The target is the UBX domain of Xenopus tropicalis UBX domain-containing protein 1.

Target sequence: KEYDQCRIQVRLLDGSALSQTFRAREQLAAVRLYVELNWPGGAPGPFNLLTSFPRRVFTEEDMEKPLQELGLVPSAVLIV

Starting nanobody, numbered sequentially: QVQLVESGGGMVQPGGSLRLSCAASGFTFSTYAMAWVRRAPGKGPEWVSTILGGGGRAYYADSVKGRFTISRDNAKNTLYLQMNSLKPEDTALYYCARYGRGSSSIHSESFKYWGQGTQVTVSS

A model of the two together, with the target as the first chain:
């Protein structure tokens, strides 16, 4: 299978979620950008992105990697 | 009304430095990620750098990494670009740009809000 796009849901601390579609080759940093721009009331400060199963905390090195390299294509749920 | 006004451009020899400023008004500056974009003569826009509003995180085009530093002062509603070790290839009109809430790309964004630009000329 070849996927051109990736659907990412990010769960926020208050239990709400943000969802957006990204290109599969897009950097993880674009997801962080989207979350910061859309956090209700503005982002409270620095935050990390995580997966739950398996649990992984993405590093600054990961931010410049494509979503497809990080195993997030065709869709994923991330947590802040 | 969103306004972005760039300044600090000029003529400099290769190896020199310049610091660009962008005065922002008409929106809550601290909640928006900002970018510098440049247009070389006869070329389309080229993304240079991005800075996030909250965390101070920054990203750079490969062509400027290690030479340029983006920063912001949210109290003064001002975005900066410190440009060191300038090269003739850096000659361009530099624009300050604001991301929209629907943005899904760091460096391929089609910006709706940007200023008139400030000219940087690096000549030997």
């Amino acid at each position: 299978k070849e996927y051109d796009q990736c659907r990412i849901q990010v769960r926020l601390l208050d239990g709400s979620a943000l969802s957006q579609t990204f290109r599969a080759r897009e950097q993880l940093a674009a997801v962080r950008l989207y979350v910061e721009l859309n956090w209700p009331g503005g982002a409270p400060g620095p935050f990390n992105l995580l997966t739950s199963f398996p649990r992984r905390v993405f590093t600054e090195e990961d931010m410049e990697k494509p979503l497809q390299e990080l195993g997030l294509v065709p869709s994923a749920v991330l947590i802040v | 009304q969103v306004q972005l006004v760039e300044s600090g451009g000029g003529m400099v020899q290769p190896g020199g430095s310049l610091r660009l400023s962008c005065a922002a008004s008409g929106f809550t500056f601290s909640t928006y990620a900002m970018a510098w974009v440049r247009r070389a003569p006869g070329k389309g826009p080229e993304w240079v750098s991005t800075i996030l509003g909250g965390g101070g995180r920054a990203y750079y085009a490969d062509s400027v990494k290690g030479r340029f530093t983006i920063s912001r002062d949210n109290a003064k509603n001002t975005l900066y670009l410190q440009m060191n070790s300038l090269k003739p290839e850096d000659t361009a009109l530099y624009y300050c740009a604001r991301y929209g809430r629907g943005s899904s790309s760091i460096h391929s964004e089609s910006f709706k809000y940007w200023g008139q630009g400030t000219q940087v000329t690096v000549s030997s």

All structures and binding effects here are computed rather than measured, and may be mistaken.

## Mutant 1: S105P

Ser105, in the nanobody's CDR3, hydrogen bonds to target Glu26. With proline there, computed binding falls far below the starting baseline, and no reliable pose emerges. Proline removes the hydroxyl and backbone NH and restricts the loop, any of which could matter.

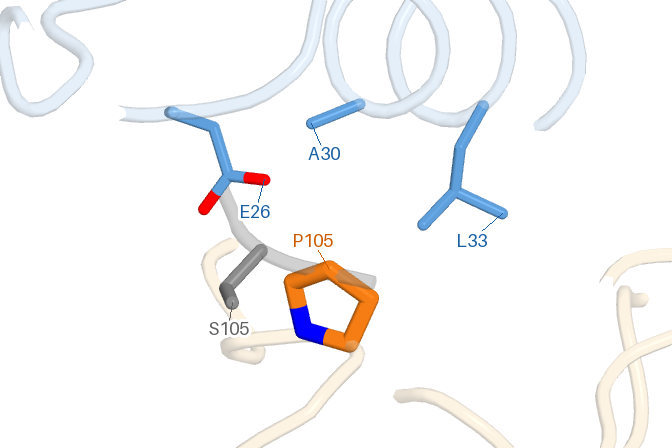
S105P overlaid on the baseline pose, with the old side chain gray, the new one orange, and target Glu26, Ala30 and Leu33 blue. Here and below, any dashes link polar atoms that lie close in one sampled model; the text goes by what most predictions agree on, which may be fewer bonds.

## Mutant 2: R101W/S105K

In CDR3, Arg101 hydrogen bonds to the backbone of target Leu37 and, through its own backbone, to target Asn38, while Ser105 bonds to target Glu26. The pair ranks far worse and has no dependable pose. Lysine could in principle pair with glutamate, but either replacement may be too bulky.

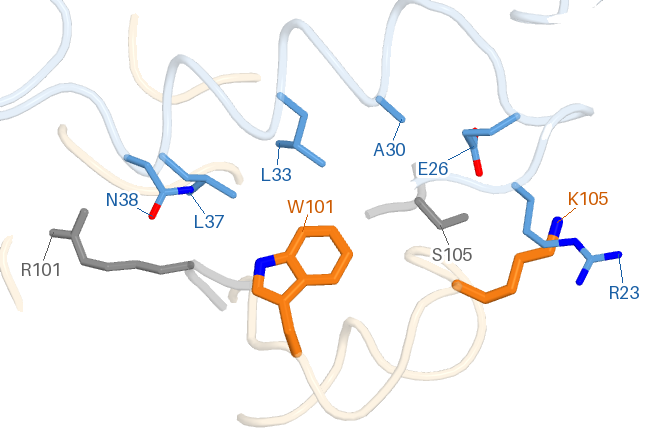
R101W/S105K overlaid on the baseline pose near target Glu26, Leu37 and Asn38.

## Mutant 3: H107S

CDR3's His107 only grazes target Gln27. Serine is predicted to improve binding, so H107S joins the baseline. Ser107 is just as peripheral, but binder Tyr59 gains packing against target Glu64, while binder Gly53 loses its backbone hydrogen bond to target Glu36. The smaller residue may let the nanobody settle differently, though its own contacts don't explain the gain.

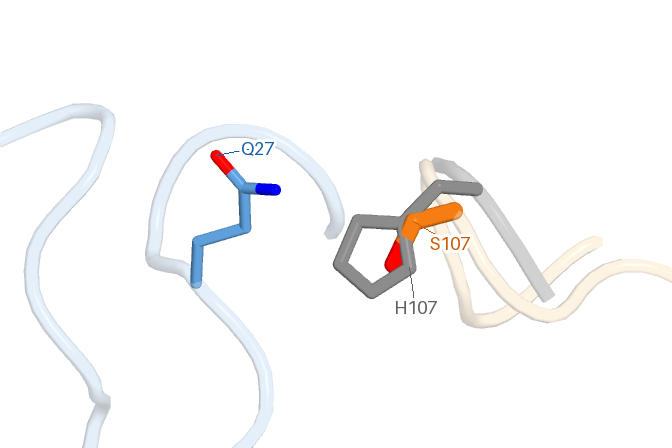
H107S beside target Gln27.

## Mutant 4: Y99V/I106L

Tyr99 in CDR3 rests against target Leu33. Binder Ile106 covers target Gln27, Ala29, Ala30 and Leu33, and its backbone bonds to target Glu26. This mutant is a much poorer predicted binder, with no convincing placement. Shortening one side chain and moving the other's branch may spoil the fit around target Leu33.

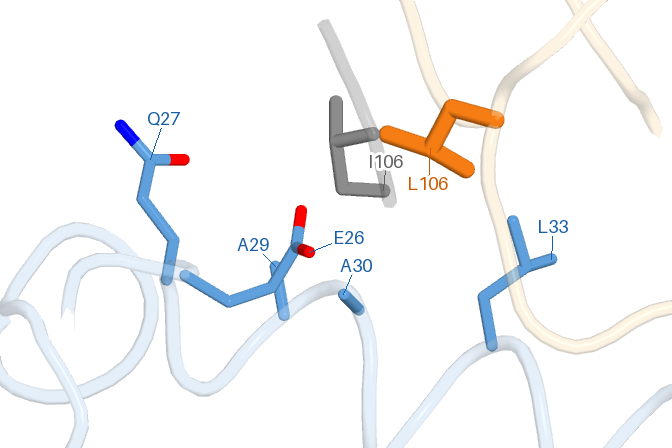
I106L with target Glu26, Gln27, Ala29, Ala30 and Leu33.

## Mutant 5: G102Q

The backbone of CDR3's Gly102 hydrogen bonds to Gln20 on a target strand. Glutamine ranks lower. The bond survives, so the contacts offer no explanation; perhaps the loop prefers a backbone shape that comes easily to glycine.

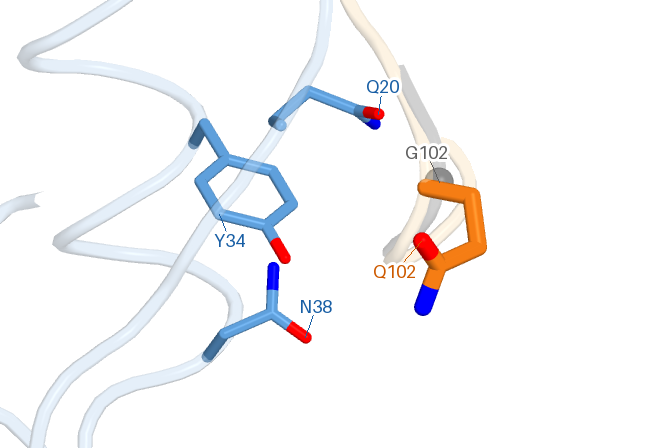
G102Q with target Gln20, Tyr34 and Asn38.

## Mutant 6: Y59A

Tyr59 in CDR2 lies against target Ala29, Met63 and Glu64. Computed binding drops sharply with alanine, and the pose becomes uncertain. A methyl group probably cannot bridge these helical residues as the ring does.

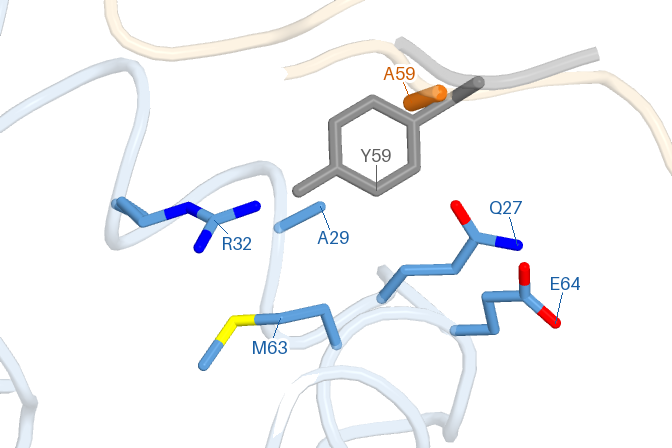
Y59A with target Ala29, Arg32, Met63 and Glu64.

## Mutant 7: S104M

CDR3's Ser104 sits against target strand residues Gln20 and Phe22. Methionine ranks far lower. It touches the same pair, but binder Gly102 loses its bond to target Gln20, suggesting that the longer side chain pushes the loop off the strand.

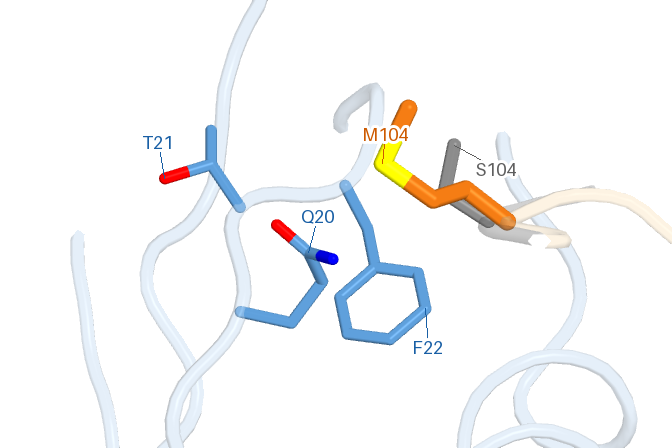
S104M against target Gln20, Thr21 and Phe22.

## Mutant 8: G102L/S103T

Binder Gly102 bonds to target Gln20, and its neighbor Ser103 lightly brushes target Gln20, Leu33, Tyr34 and Leu37. Together the mutations are predicted to impair binding severely. No clear pose results. Losing glycine may hurt, as with G102Q, but threonine's share is unknown.

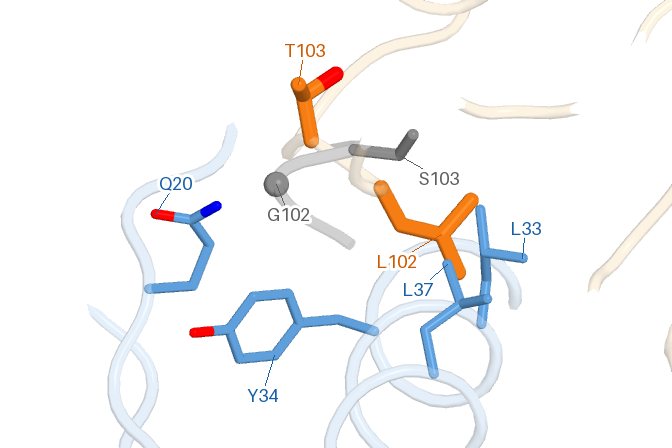
G102L/S103T overlaid on the baseline pose near target Gln20, Leu33, Tyr34 and Leu37.

## Mutant 9: Y32L/Y59W

Tyr32 in CDR1 contacts target Leu37, while binder Tyr59 spans target Ala29, Met63 and Glu64. The combination ranks much worse. Binder Leu32 makes no lasting contact, and Trp59 meets target Ala29 and Arg32, leaving Met63 and Glu64. Binder Tyr99 picks up target Leu37, but binder Leu52 loses target Arg32. The new packing apparently fails to replace the old, and either mutation could be responsible.

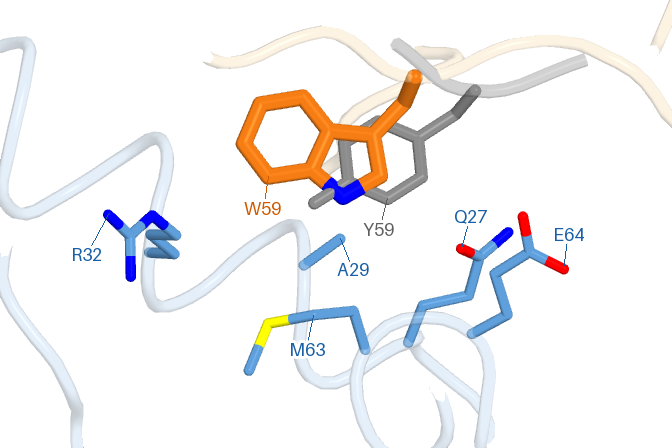
Y59W with target Ala29, Arg32, Met63 and Glu64.

## Mutant 10: Y99L/S105M

Binder Tyr99 leans on target Leu33, and binder Ser105 bonds to target Glu26. Replacing both sends computed binding steeply down, without a trustworthy pose. Methionine cannot donate serine's hydrogen bond, and leucine may not reach as far as the ring.

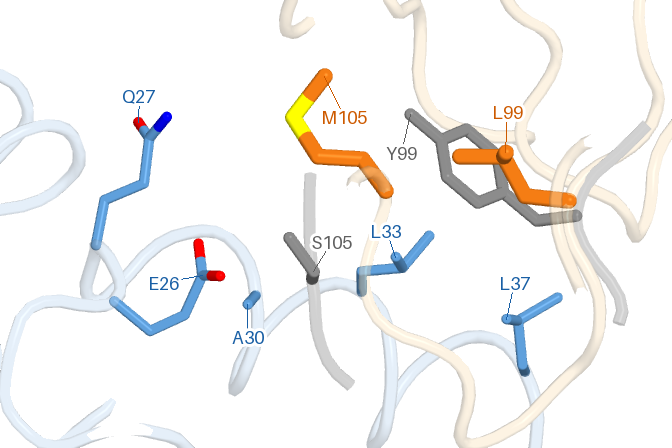
Y99L/S105M overlaid on the baseline pose near target Glu26, Leu33 and Leu37.

## Mutant 11: R101Y/I106M

Binder Arg101 makes a backbone bond to target Asn38, and binder Ile106 covers the patch around target Ala30. The result is a far poorer predicted binder whose placement is unresolved. Flexible methionine may fit that patch less snugly, though tyrosine could also disturb the loop.

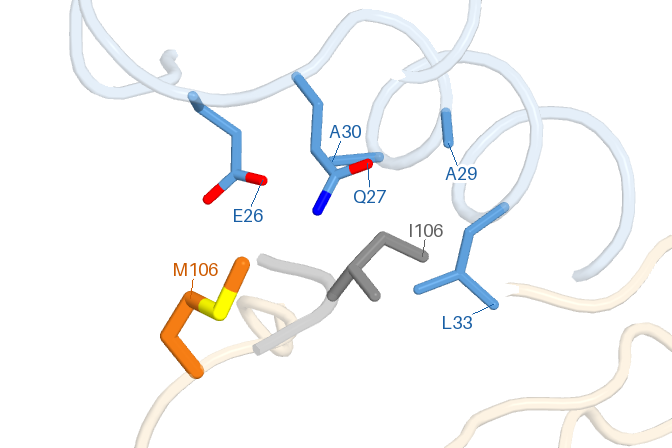
I106M overlaid on the baseline pose near target Ala29, Ala30 and Leu33.

## Mutant 12: R101M/S107H

This replaces binder Arg101, backbone-bonded to target Asn38, and returns binder Ser107, at the fringe of target Gln27, to histidine. It ranks far below the baseline. Met101 keeps the bond and adds packing against target Asn38, but binder Tyr59 loses target Glu64. Undoing H107S plausibly accounts for part of the drop.

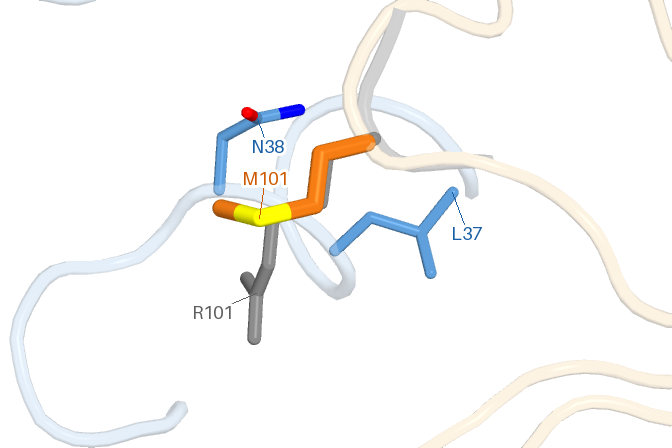
R101M beside target Leu37 and Asn38.

## Mutant 13: R57Y/S104A

Arg57 in CDR2 forms a salt bridge with target Glu60 but also presses against the like-charged target Arg32. Binder Ser104 touches target Gln20 and Phe22. Computed binding goes up, and both mutations enter the baseline.

Tyr57 packs against both of arginine's partners, and Ala104 keeps serine's contacts. Binder Gly53 regains its bond to target Glu36, and binder Tyr59 gains one to target Arg32. Relieving charge repulsion may outweigh the lost salt bridge, and alanine may suit the phenylalanine ring without methionine's bulk. Neither mutation is tested alone, so the credit cannot be divided.

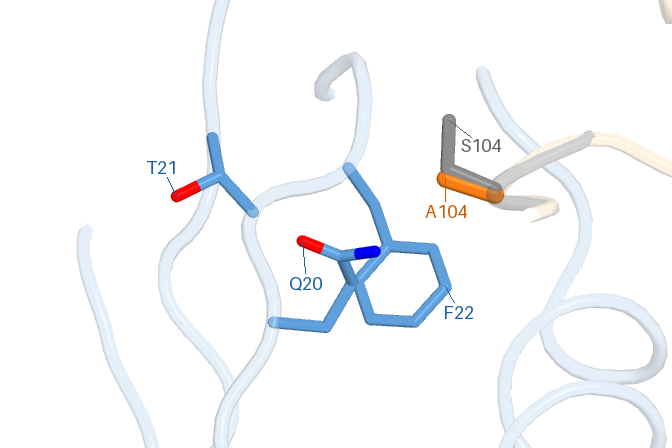
S104A against target Gln20, Thr21 and Phe22.

## Mutant 14: I106T

In the new baseline, binder Ile106 still covers target Gln27, Ala29, Ala30 and Leu33. Threonine is predicted to impair binding greatly and yields no credible pose. It keeps the branching but is smaller and polar, probably a poor match for this mostly nonpolar patch.

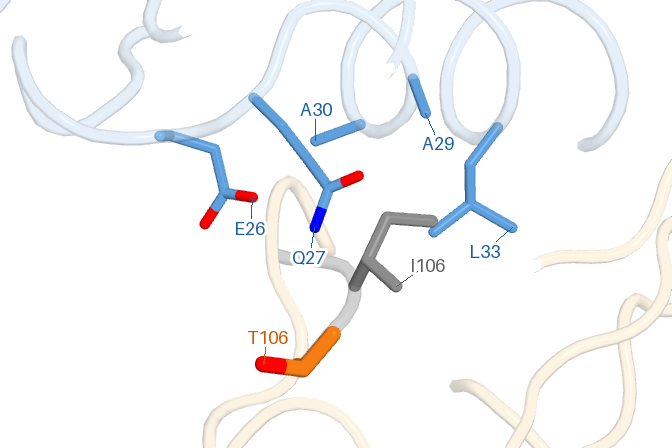
I106T overlaid on the baseline pose near target Ala29, Ala30 and Leu33.

## Mutant 15: I106R

The same isoleucine, whose backbone bonds to target Glu26, now becomes arginine. The mutant ranks far worse and cannot be placed reliably. Despite the nearby glutamate, a long charged side chain seems ill suited to a surface of alanines and leucine.

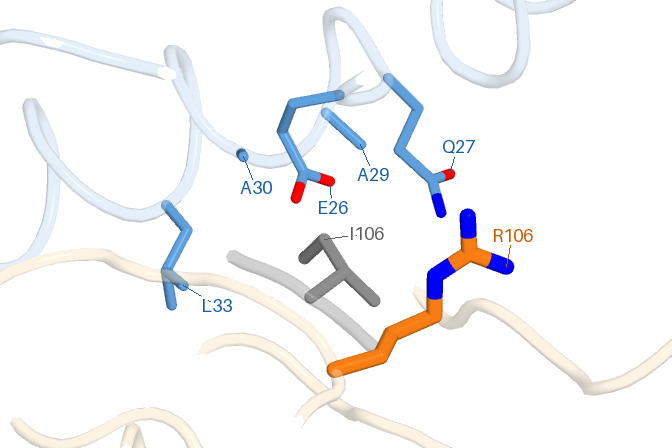
I106R overlaid on the baseline pose near target Glu26, Ala30 and Leu33.

## Mutant 16: A104P/I106L

Binder Ala104 meets target Gln20 and Phe22, while binder Ile106 lies on the helix around target Ala30. Computed binding plunges, leaving no well-defined pose. Proline may distort the loop, or leucine may fit badly; I106L only ever appears with a second mutation.

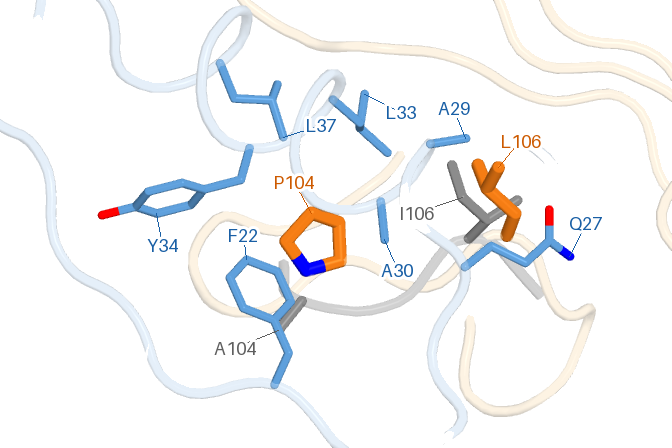
A104P/I106L with target Phe22, Ala29, Ala30 and Leu33.

## The final design

The best design carries R57Y/S104A/H107S. It ranks far better than the start, and its interface is predicted with moderate confidence.

Final sequence: QVQLVESGGGMVQPGGSLRLSCAASGFTFSTYAMAWVRRAPGKGPEWVSTILGGGGYAYYADSVKGRFTISRDNAKNTLYLQMNSLKPEDTALYYCARYGRGSASISSESFKYWGQGTQVTVSS

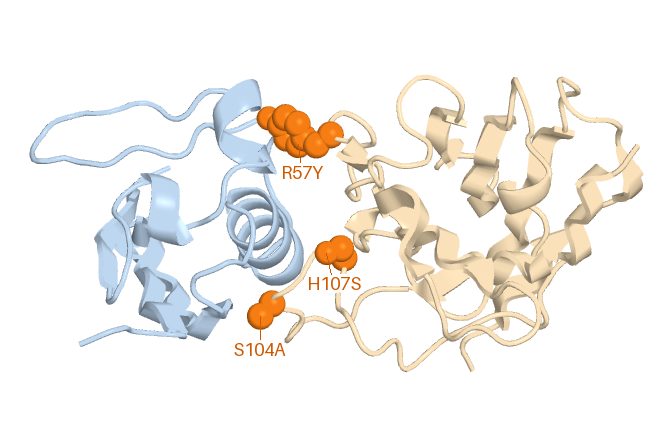
The final complex, with the target pale blue, the nanobody pale orange and the R57Y/S104A/H107S side chains as orange spheres.

## What the target wants

The predictions favor nonpolar cover for the target helix bearing Ala29, Ala30 and Leu33, supplied by binder Leu52, Tyr59, Tyr99 and Ile106. Single mutants make the clearest case for a ring at 59 and a hydrophobic side chain at 106.

In CDR3 they favor small residues: glycine at 102, alanine or serine at 104, and serine at 107. Binder Ser105 and Arg101 supply hydrogen bonds that look worth keeping, although most evidence there comes from double mutants. Beside target Arg32, a neutral tyrosine at binder position 57 is favored, at least together with Ala104.

The changes to avoid in the binder are bulk at 102 or 104, proline at 105, truncation at 59, and polarity or charge at 106.